# Mutating a nanobody at the surface of a TetR-family domain

The starting design is a 113-residue nanobody (VHH) modelled against a Paenibacillus yonginensis transcriptional regulator containing a Firmicutes-type TetR C-terminal domain. All structures and binding effects here come from computation rather than measurement.

Target sequence: MILKDALPQGRITGTGSLRTVVQTVFDVLARFRQYMTHPGNSRFEPLFEIAMQKQLYNLLLEWLSGETTNSPDKVETTAVVASWGIFGAAVQWSRDPLHSTSEMMVHRVSEVAAAALAPVLGE

Starting nanobody: EVQLVESGGGVVQPGGSLRLSCVASRIDFSSTVFAWYRQTPGNQRDWLATILSDGGTNYADSVKGRFTVSRDNAKNTVYLQMNSLRPEDTALYYCRDLSDGYWGQGTLVTVSS

Predicted structure:
Amino acid sequence: MILKDALPQGRITGTGSLRTVVQTVFDVLARFRQYMTHPGNSRFEPLFEIAMQKQLYNLLLEWLSGETTNSPDKVETTAVVASWGIFGAAVQWSRDPLHSTSEMMVHRVSEVAAAALAPVLGE
Amino acid sequence: EVQLVESGGGVVQPGGSLRLSCVASRIDFSSTVFAWYRQTPGNQRDWLATILSDGGTNYADSVKGRFTVSRDNAKNTVYLQMNSLRPEDTALYYCRDLSDGYWGQGTLVTVSS
């Protein structure tokens, strides 16, 4: 369940690898939801969710920090907001029994995330 | 809980050099992004330099060319080499774990003749 393992270089390097990470989050949560239908497994949900959001935050932090020559304050805020936004969208999607395909939702979420990240990326 | 301990501060003459250390514990050091900041009384903390987990670096314009940030993953330590020091570099210097959002307690640097 390591988001880094889904990336060829172990890091986000652009919008293509961002989309790969977003897709991985959605796929892992869909699989986790199937696991959580077993009695007794729900006690692990908070730990899993914290760990996944933290991994996503770190991947974004590394990417954005490598792309800017300015103060990290905006980088940190942007990484926090984007990581929780991507994760929250994936959680909400995974809980909806009538949800759209993961591919459609990943496309939408990746576009929103890219727009939120653009000011820190500098262009 | 992350713990960061800065050291190497002291009194130095203008034009002198100091090397600050930040020893980190209870973290995945090799995957952590660190930064150095400084603060004078009555002001916000000013960012100086960032070092990525792969060793990539960025600097504030005010210190570029004079300060160098580095890391030694084997020692769980981040360094700040400060050269050509000026009286306006007098401040409390902080290490920060940007990945986890923790601060050290700071080490004082005084540049005076």

Numbering is sequential along each chain, not an antibody scheme. The nanobody sits across target helices and the loop from T68 to S71. In CDR1, V33 rests on target L61 and E62, while framework W47 covers target N70, S71 and P72. In CDR2, L52 touches target S65, S53 hydrogen-bonds to target E62, and N58 bonds to the target backbone. In CDR3, R96 and D100 form salt bridges with target E76 and K54, respectively, and L98 lies against target P72 and E76.

Each step makes one nanobody mutation in the parent, meaning the best design so far.

## 1. R96N

The predicted effect of R96N on affinity is strongly detrimental. The parent's arginine forms a salt bridge with target E76, whereas the shorter, neutral asparagine makes no stable contact with the target. Losing that charge pair probably contributes to the drop.

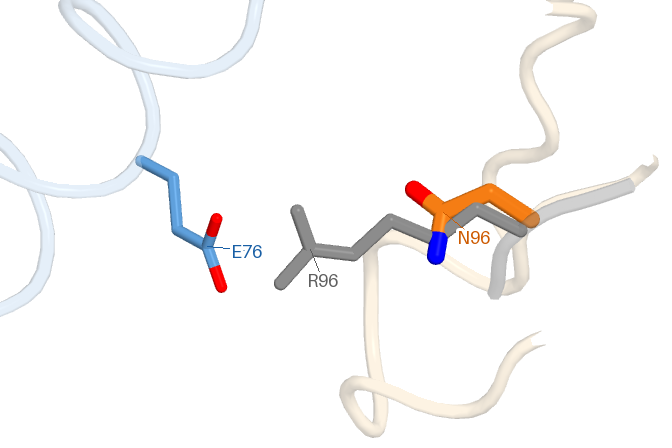
R96N near target E76, with the old side chain in gray, the new one in orange and target residues in blue. Dashes in these pictures mark polar contacts in a single prediction; the text goes by what most predictions agree on, which may be fewer bonds.

## 2. L98F

The L98F variant is expected to lose affinity. Phenylalanine keeps leucine's backbone hydrogen bond to target Y57 and its packing on P72 and E76, and adds L61. Nanobody R96 also gains a salt bridge with target D73. However, nanobody W47 leaves target N70 and S71, L52 leaves target S65, and R26 approaches the like-charged target K54. The ring may fit only by shifting the rest of the interface.

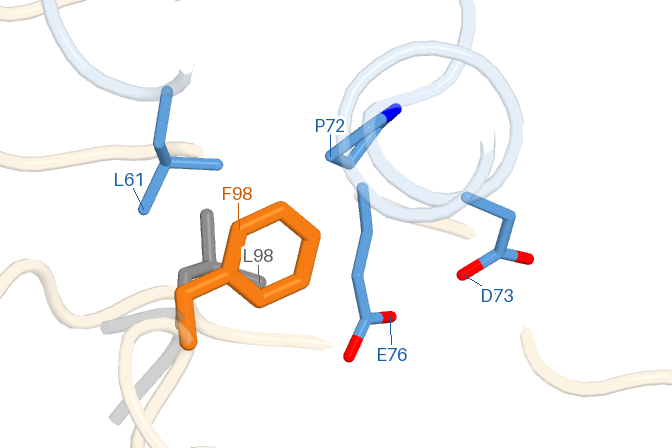
L98F with target L61, P72, D73 and E76.

## 3. R96E

The binder bearing R96E is predicted to underperform the parent. Glutamate replaces the salt bridge with a negative charge close to target E76, which is likely repulsive. Nanobody W47 loses target N70, while S99 gains a backbone hydrogen bond to target K54. The contacts do not clearly explain why charge reversal costs less than neutral asparagine.

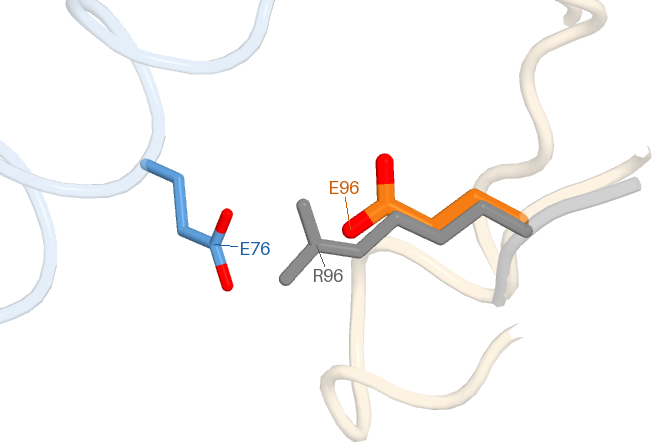
R96E beside target E76.

## 4. N58Y

For N58Y, the prediction is much poorer binding. The nanobody's asparagine hydrogen-bonds to the backbone of target S65 and T68; tyrosine merely packs on S65 and G66. Nanobody S99 gains a hydrogen bond to the target's own N58, but L52 and L98 lose target S65 and P72, respectively. A bulky ring appears to be a poor substitute for an amide beside this backbone.

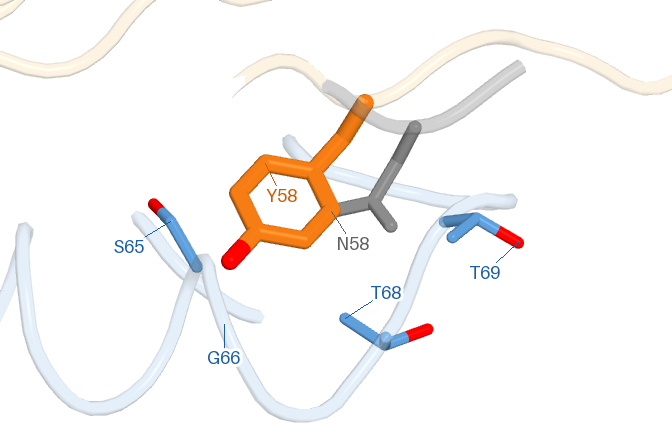
N58Y with target S65, G66, T68 and T69.

## 5. R96K

Consider R96K, which is predicted to improve binding. Lysine preserves the salt bridge with target E76, and nanobody framework residue Y37 gains a hydrogen bond to target D73. The slimmer charged group may leave room for that bond while still pairing with the glutamate. R96K is carried into the new parent.

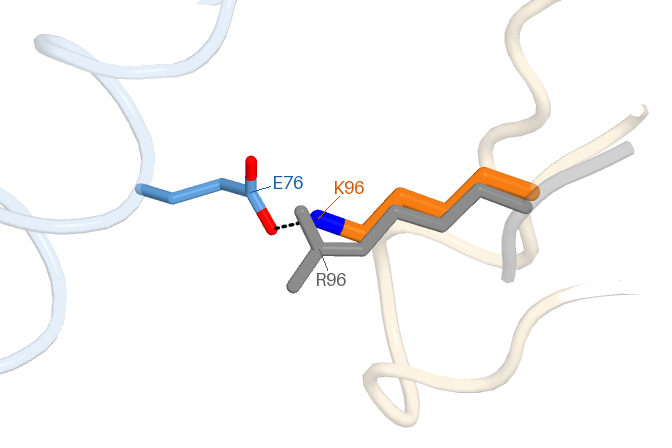
R96K next to target E76.

## 6. D54T

The computed effect of D54T on affinity is beneficial. The CDR2 aspartate sits close to target E62, another negative charge. Threonine removes that pairing, packs on target R11 and makes a backbone hydrogen bond to E62. Relief of repulsion is a plausible source of the gain. The parent now carries D54T and R96K.

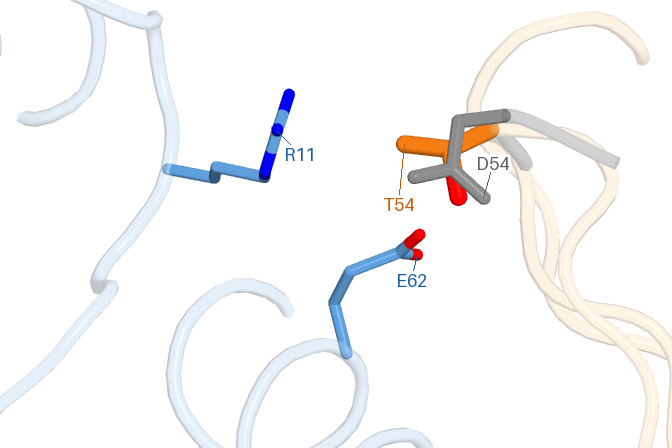
D54T with target R11 and E62.

## 7. A35I

The A35I variant is expected to lose a great deal of affinity. The CDR1 alanine has no persistent target contact, while isoleucine reaches target P72. Nanobody L52 gains target G66, but W47 loses target N70 and S71. The added bulk may push the tryptophan away from the target loop.

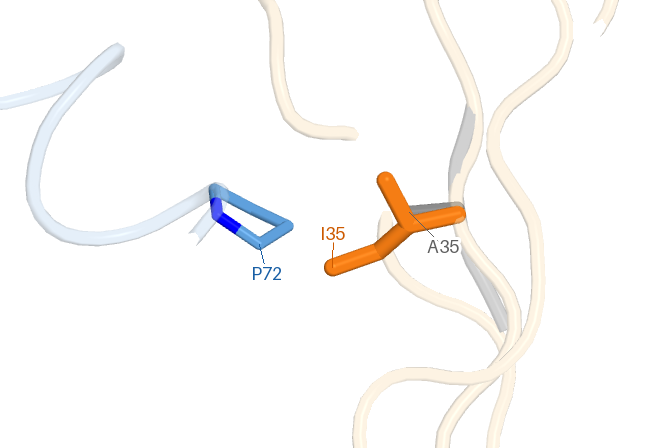
A35I near target P72.

## 8. L98M

The binder bearing L98M is predicted to fall short of the parent. Methionine reproduces leucine's contacts in this parent: the backbone bond to target Y57 and packing on L61, P72 and E76. Although nanobody S99 gains a backbone bond to target K54, W47 loses target N70 and S71, and N58 loses its bond to target T68. Since phenylalanine also disturbs W47, leucine's shape may help seat the wider interface.

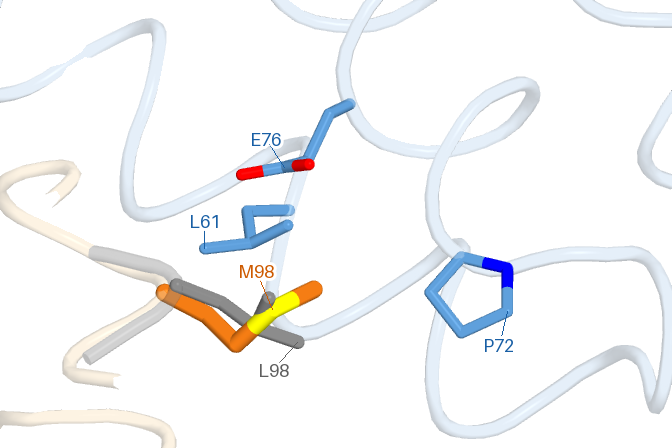
L98M with target L61, P72 and E76.

## 9. T54V

For T54V, the modelled result is essentially unchanged binding. Valine keeps the backbone hydrogen bond to target E62 but gives up packing on R11, and nanobody W47 loses a contact that the parent makes with target T69. Neither the hydroxyl nor the R11 contact therefore seems essential, consistent with D54T helping by removing a charge. The parent retains threonine.

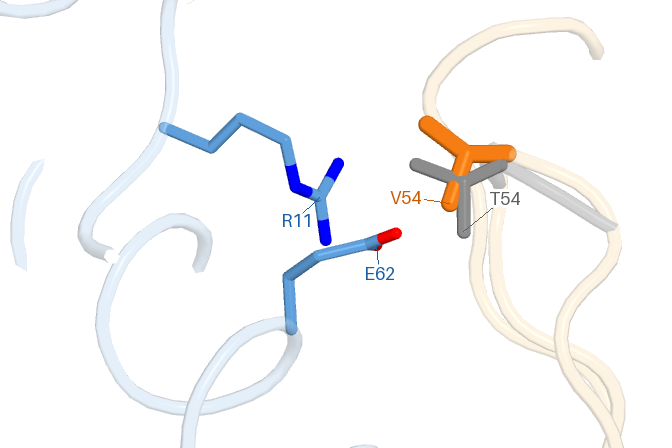
T54V beside target R11 and E62.

## 10. S99F

Consider S99F, which is expected to weaken binding sharply. The CDR3 serine only grazes target K54, Y57, N58 and L61. Phenylalanine packs on target N58 and L61 and makes a backbone hydrogen bond to K54. Meanwhile, nanobody T54 loses its backbone bond to target E62, and L98 loses target E76. The ring may be too large to lie against this helix without disturbing CDR2.

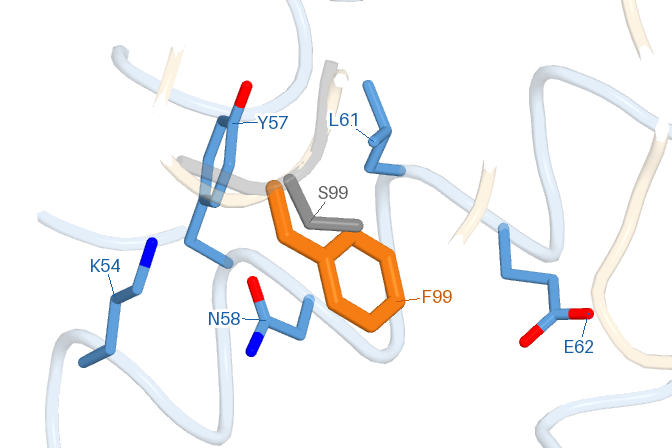
S99F with target K54, Y57, N58, L61 and E62.

## 11. K96N

The predicted effect of K96N on affinity is severely detrimental. Lysine's salt bridge gives way to a marginal contact with target E76. Nanobody Y37 loses its bond to target D73 and W47 loses target T69 and N70, although S99 gains a backbone bond to target K54. Together with R96N, this suggests that the position needs a long, positive side chain.

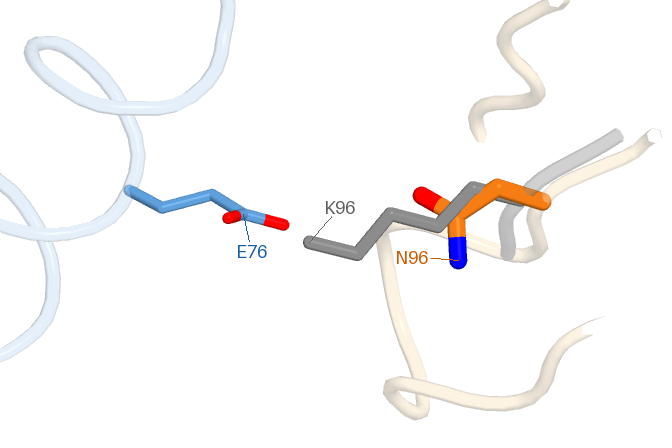
K96N near target E76.

## 12. N58Q

The N58Q variant is expected to keep roughly the parent's affinity. Glutamine still hydrogen-bonds to the target backbone at T68, exchanges S65 for G66 as a partner, and packs on T69. A neutral amide apparently serves here at either length. The parent keeps asparagine.

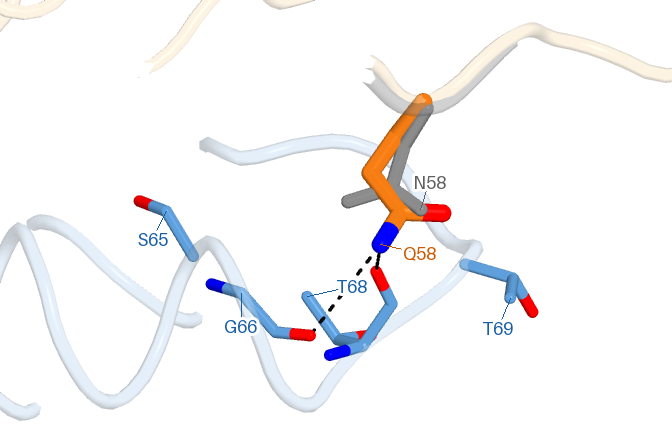
N58Q with target S65, G66, T68 and T69.

## 13. L52D

The binder bearing L52D is predicted to perform far below the parent. Leucine packs on target S65; aspartate instead forms a salt bridge with target R11 while lying against the negative E62. Nanobody T54 loses its backbone bond to E62, and W47 loses target T69 and N70. The new salt bridge seems insufficient to offset the repulsion and lost packing.

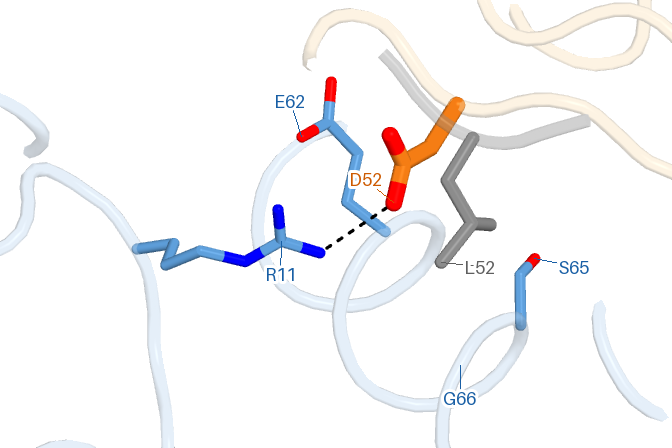
L52D with target R11, E62, S65 and G66.

## 14. L52W

For L52W, the prediction is much poorer binding. The parent's leucine rests on target S65, but the tryptophan variant yields no reliable binding arrangement, so its contacts cannot be interpreted. The large indole may simply not fit.

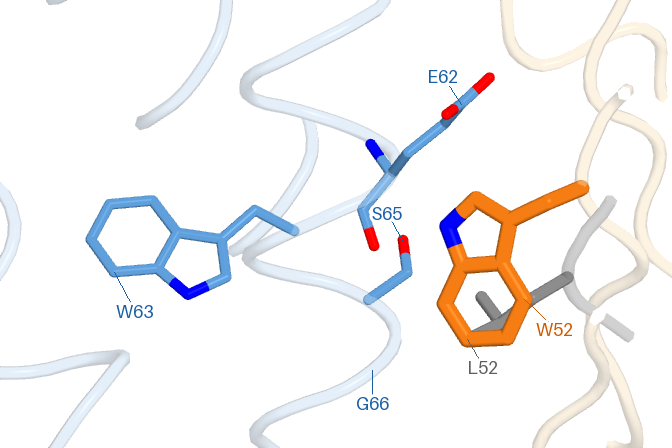
L52W with target E62, W63, S65 and G66.

## 15. N58D

Consider N58D, which is predicted to reduce binding greatly. The model cannot place this variant on the target with confidence, so any explanation is tentative. Aspartate matches asparagine in size, but is negatively charged and lacks the amide hydrogens that can bond to backbone carbonyls around target S65 and T68.

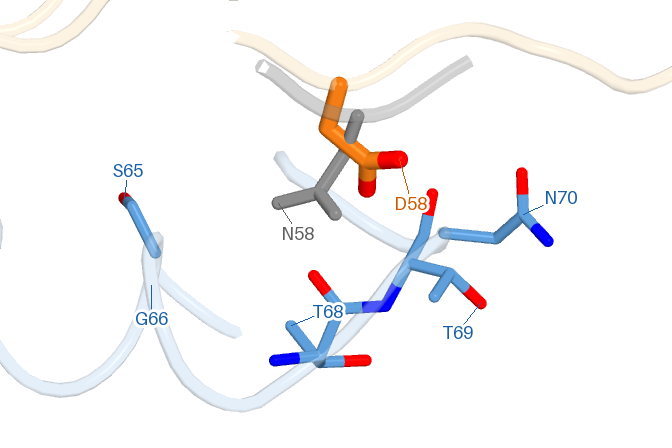
N58D with target S65, G66, T68, T69 and N70.

## 16. S99N

The computed effect of S99N on affinity is beneficial. Where serine makes only glancing contact, asparagine hydrogen-bonds to target N58, packs on L61 and makes a backbone bond to K54. Nanobody L98 loses target E76. Phenylalanine shares the K54 and L61 contacts, so the advantage probably lies in asparagine's modest size and its bond to target N58. S99N joins D54T and R96K in the parent.

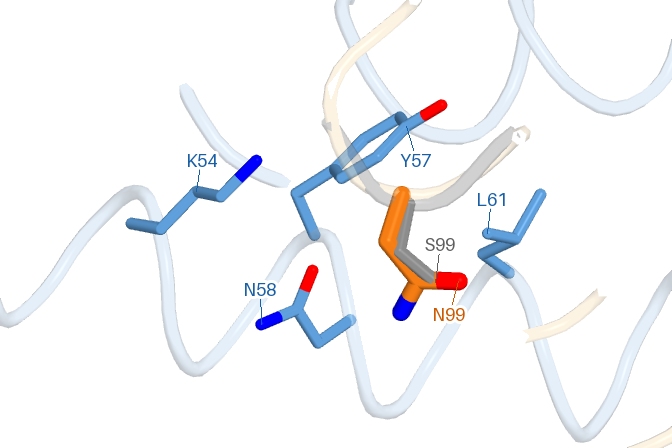
S99N with target K54, Y57, N58 and L61.

## 17. L52Y

The L52Y variant is expected to lose much of the parent's affinity. Tyrosine retains packing on target S65, adds G66 and hydrogen-bonds to the S65 backbone, while nanobody N58 gains target T69. However, nanobody V33 loses target L61 and E62, and S53 loses its backbone bond to E62. The ring may pry these neighbours off the helix, in keeping with the tryptophan result.

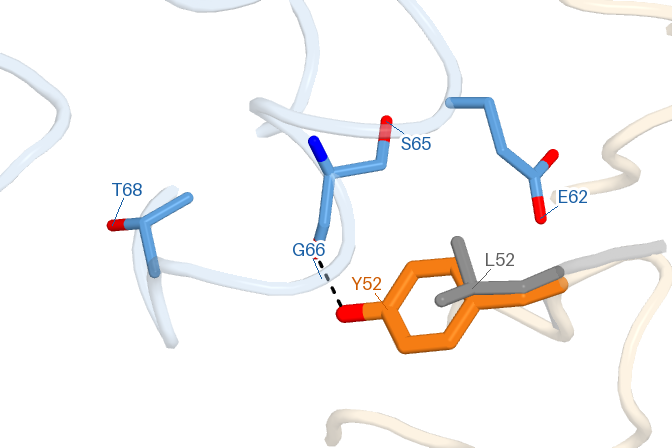
L52Y with target E62, S65, G66 and T68.

## 18. S53R

The binder bearing S53R is predicted to underperform the parent. Serine hydrogen-bonds to target E62 through both backbone and side chain. Arginine replaces these bonds with packing and a salt bridge, but brings positive charge near target K4 and R11. Nanobody N58 gains target T69, while V33 loses target E62 and T54 loses target R11. Repulsion and the lost contacts probably outweigh the new charge pair.

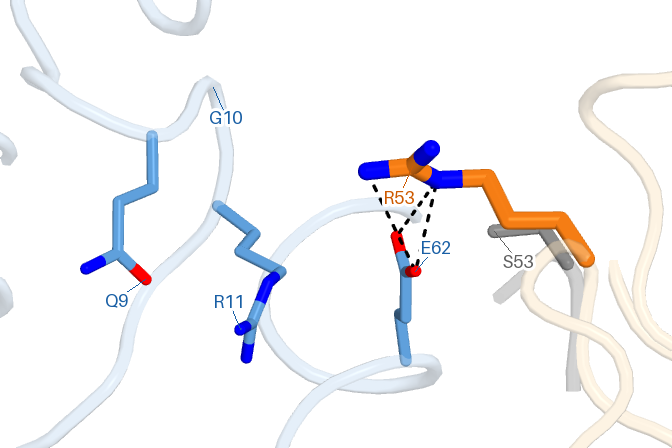
S53R with target Q9, G10, R11 and E62.

## The resulting design

The best design overall comes from step 16 and carries D54T, R96K and S99N. It is predicted to bind far better than the start, and its interface is modelled with confidence.

Final nanobody: EVQLVESGGGVVQPGGSLRLSCVASRIDFSSTVFAWYRQTPGNQRDWLATILSTGGTNYADSVKGRFTVSRDNAKNTVYLQMNSLRPEDTALYYCKDLNDGYWGQGTLVTVSS

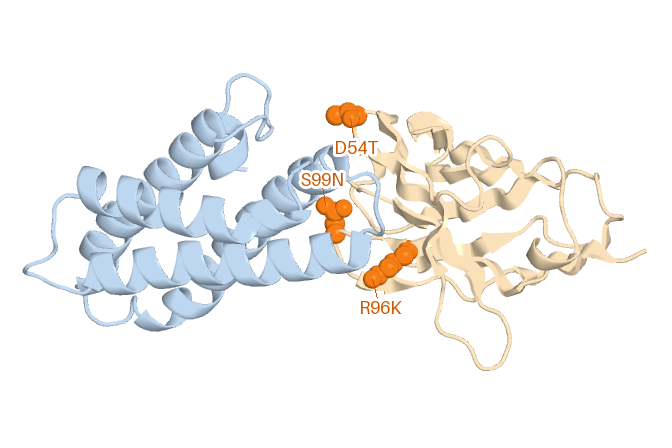
The whole final complex, with the target in pale blue, the nanobody in pale orange and side chains that differ from the start as orange spheres.

## What this target wants from a binder

In CDR3, the predictions favor a positive side chain at 96 facing target E76, with lysine ahead of arginine. They favor leucine at 98, against target L61 and P72, and a compact polar residue at 99, where asparagine bonds to target N58.

In CDR2, they favor leucine at 52, serine at 53 bonding to target E62, and a small neutral residue such as threonine or valine at 54. Position 58 suits asparagine or glutamine, whose amides can engage the target backbone from S65 to T68.

Nanobody V33, Y37, W47 and D100 complete the interface, meeting target L61 and E62, D73, the N70 to P72 stretch, and K54, respectively. None is mutated here, so their preferences remain untested, although W47 loses contacts in many variants with weaker predicted binding.

The predictions disfavor added bulk at nanobody position 35, aromatic rings at 52, 58, 98 and 99, negative charge at 52, 54, 58 and 96, and arginine at 53. Near target E62, the neighbouring R11 appears to make either charge risky. Throughout, a new contact tends not to pay when it displaces established ones.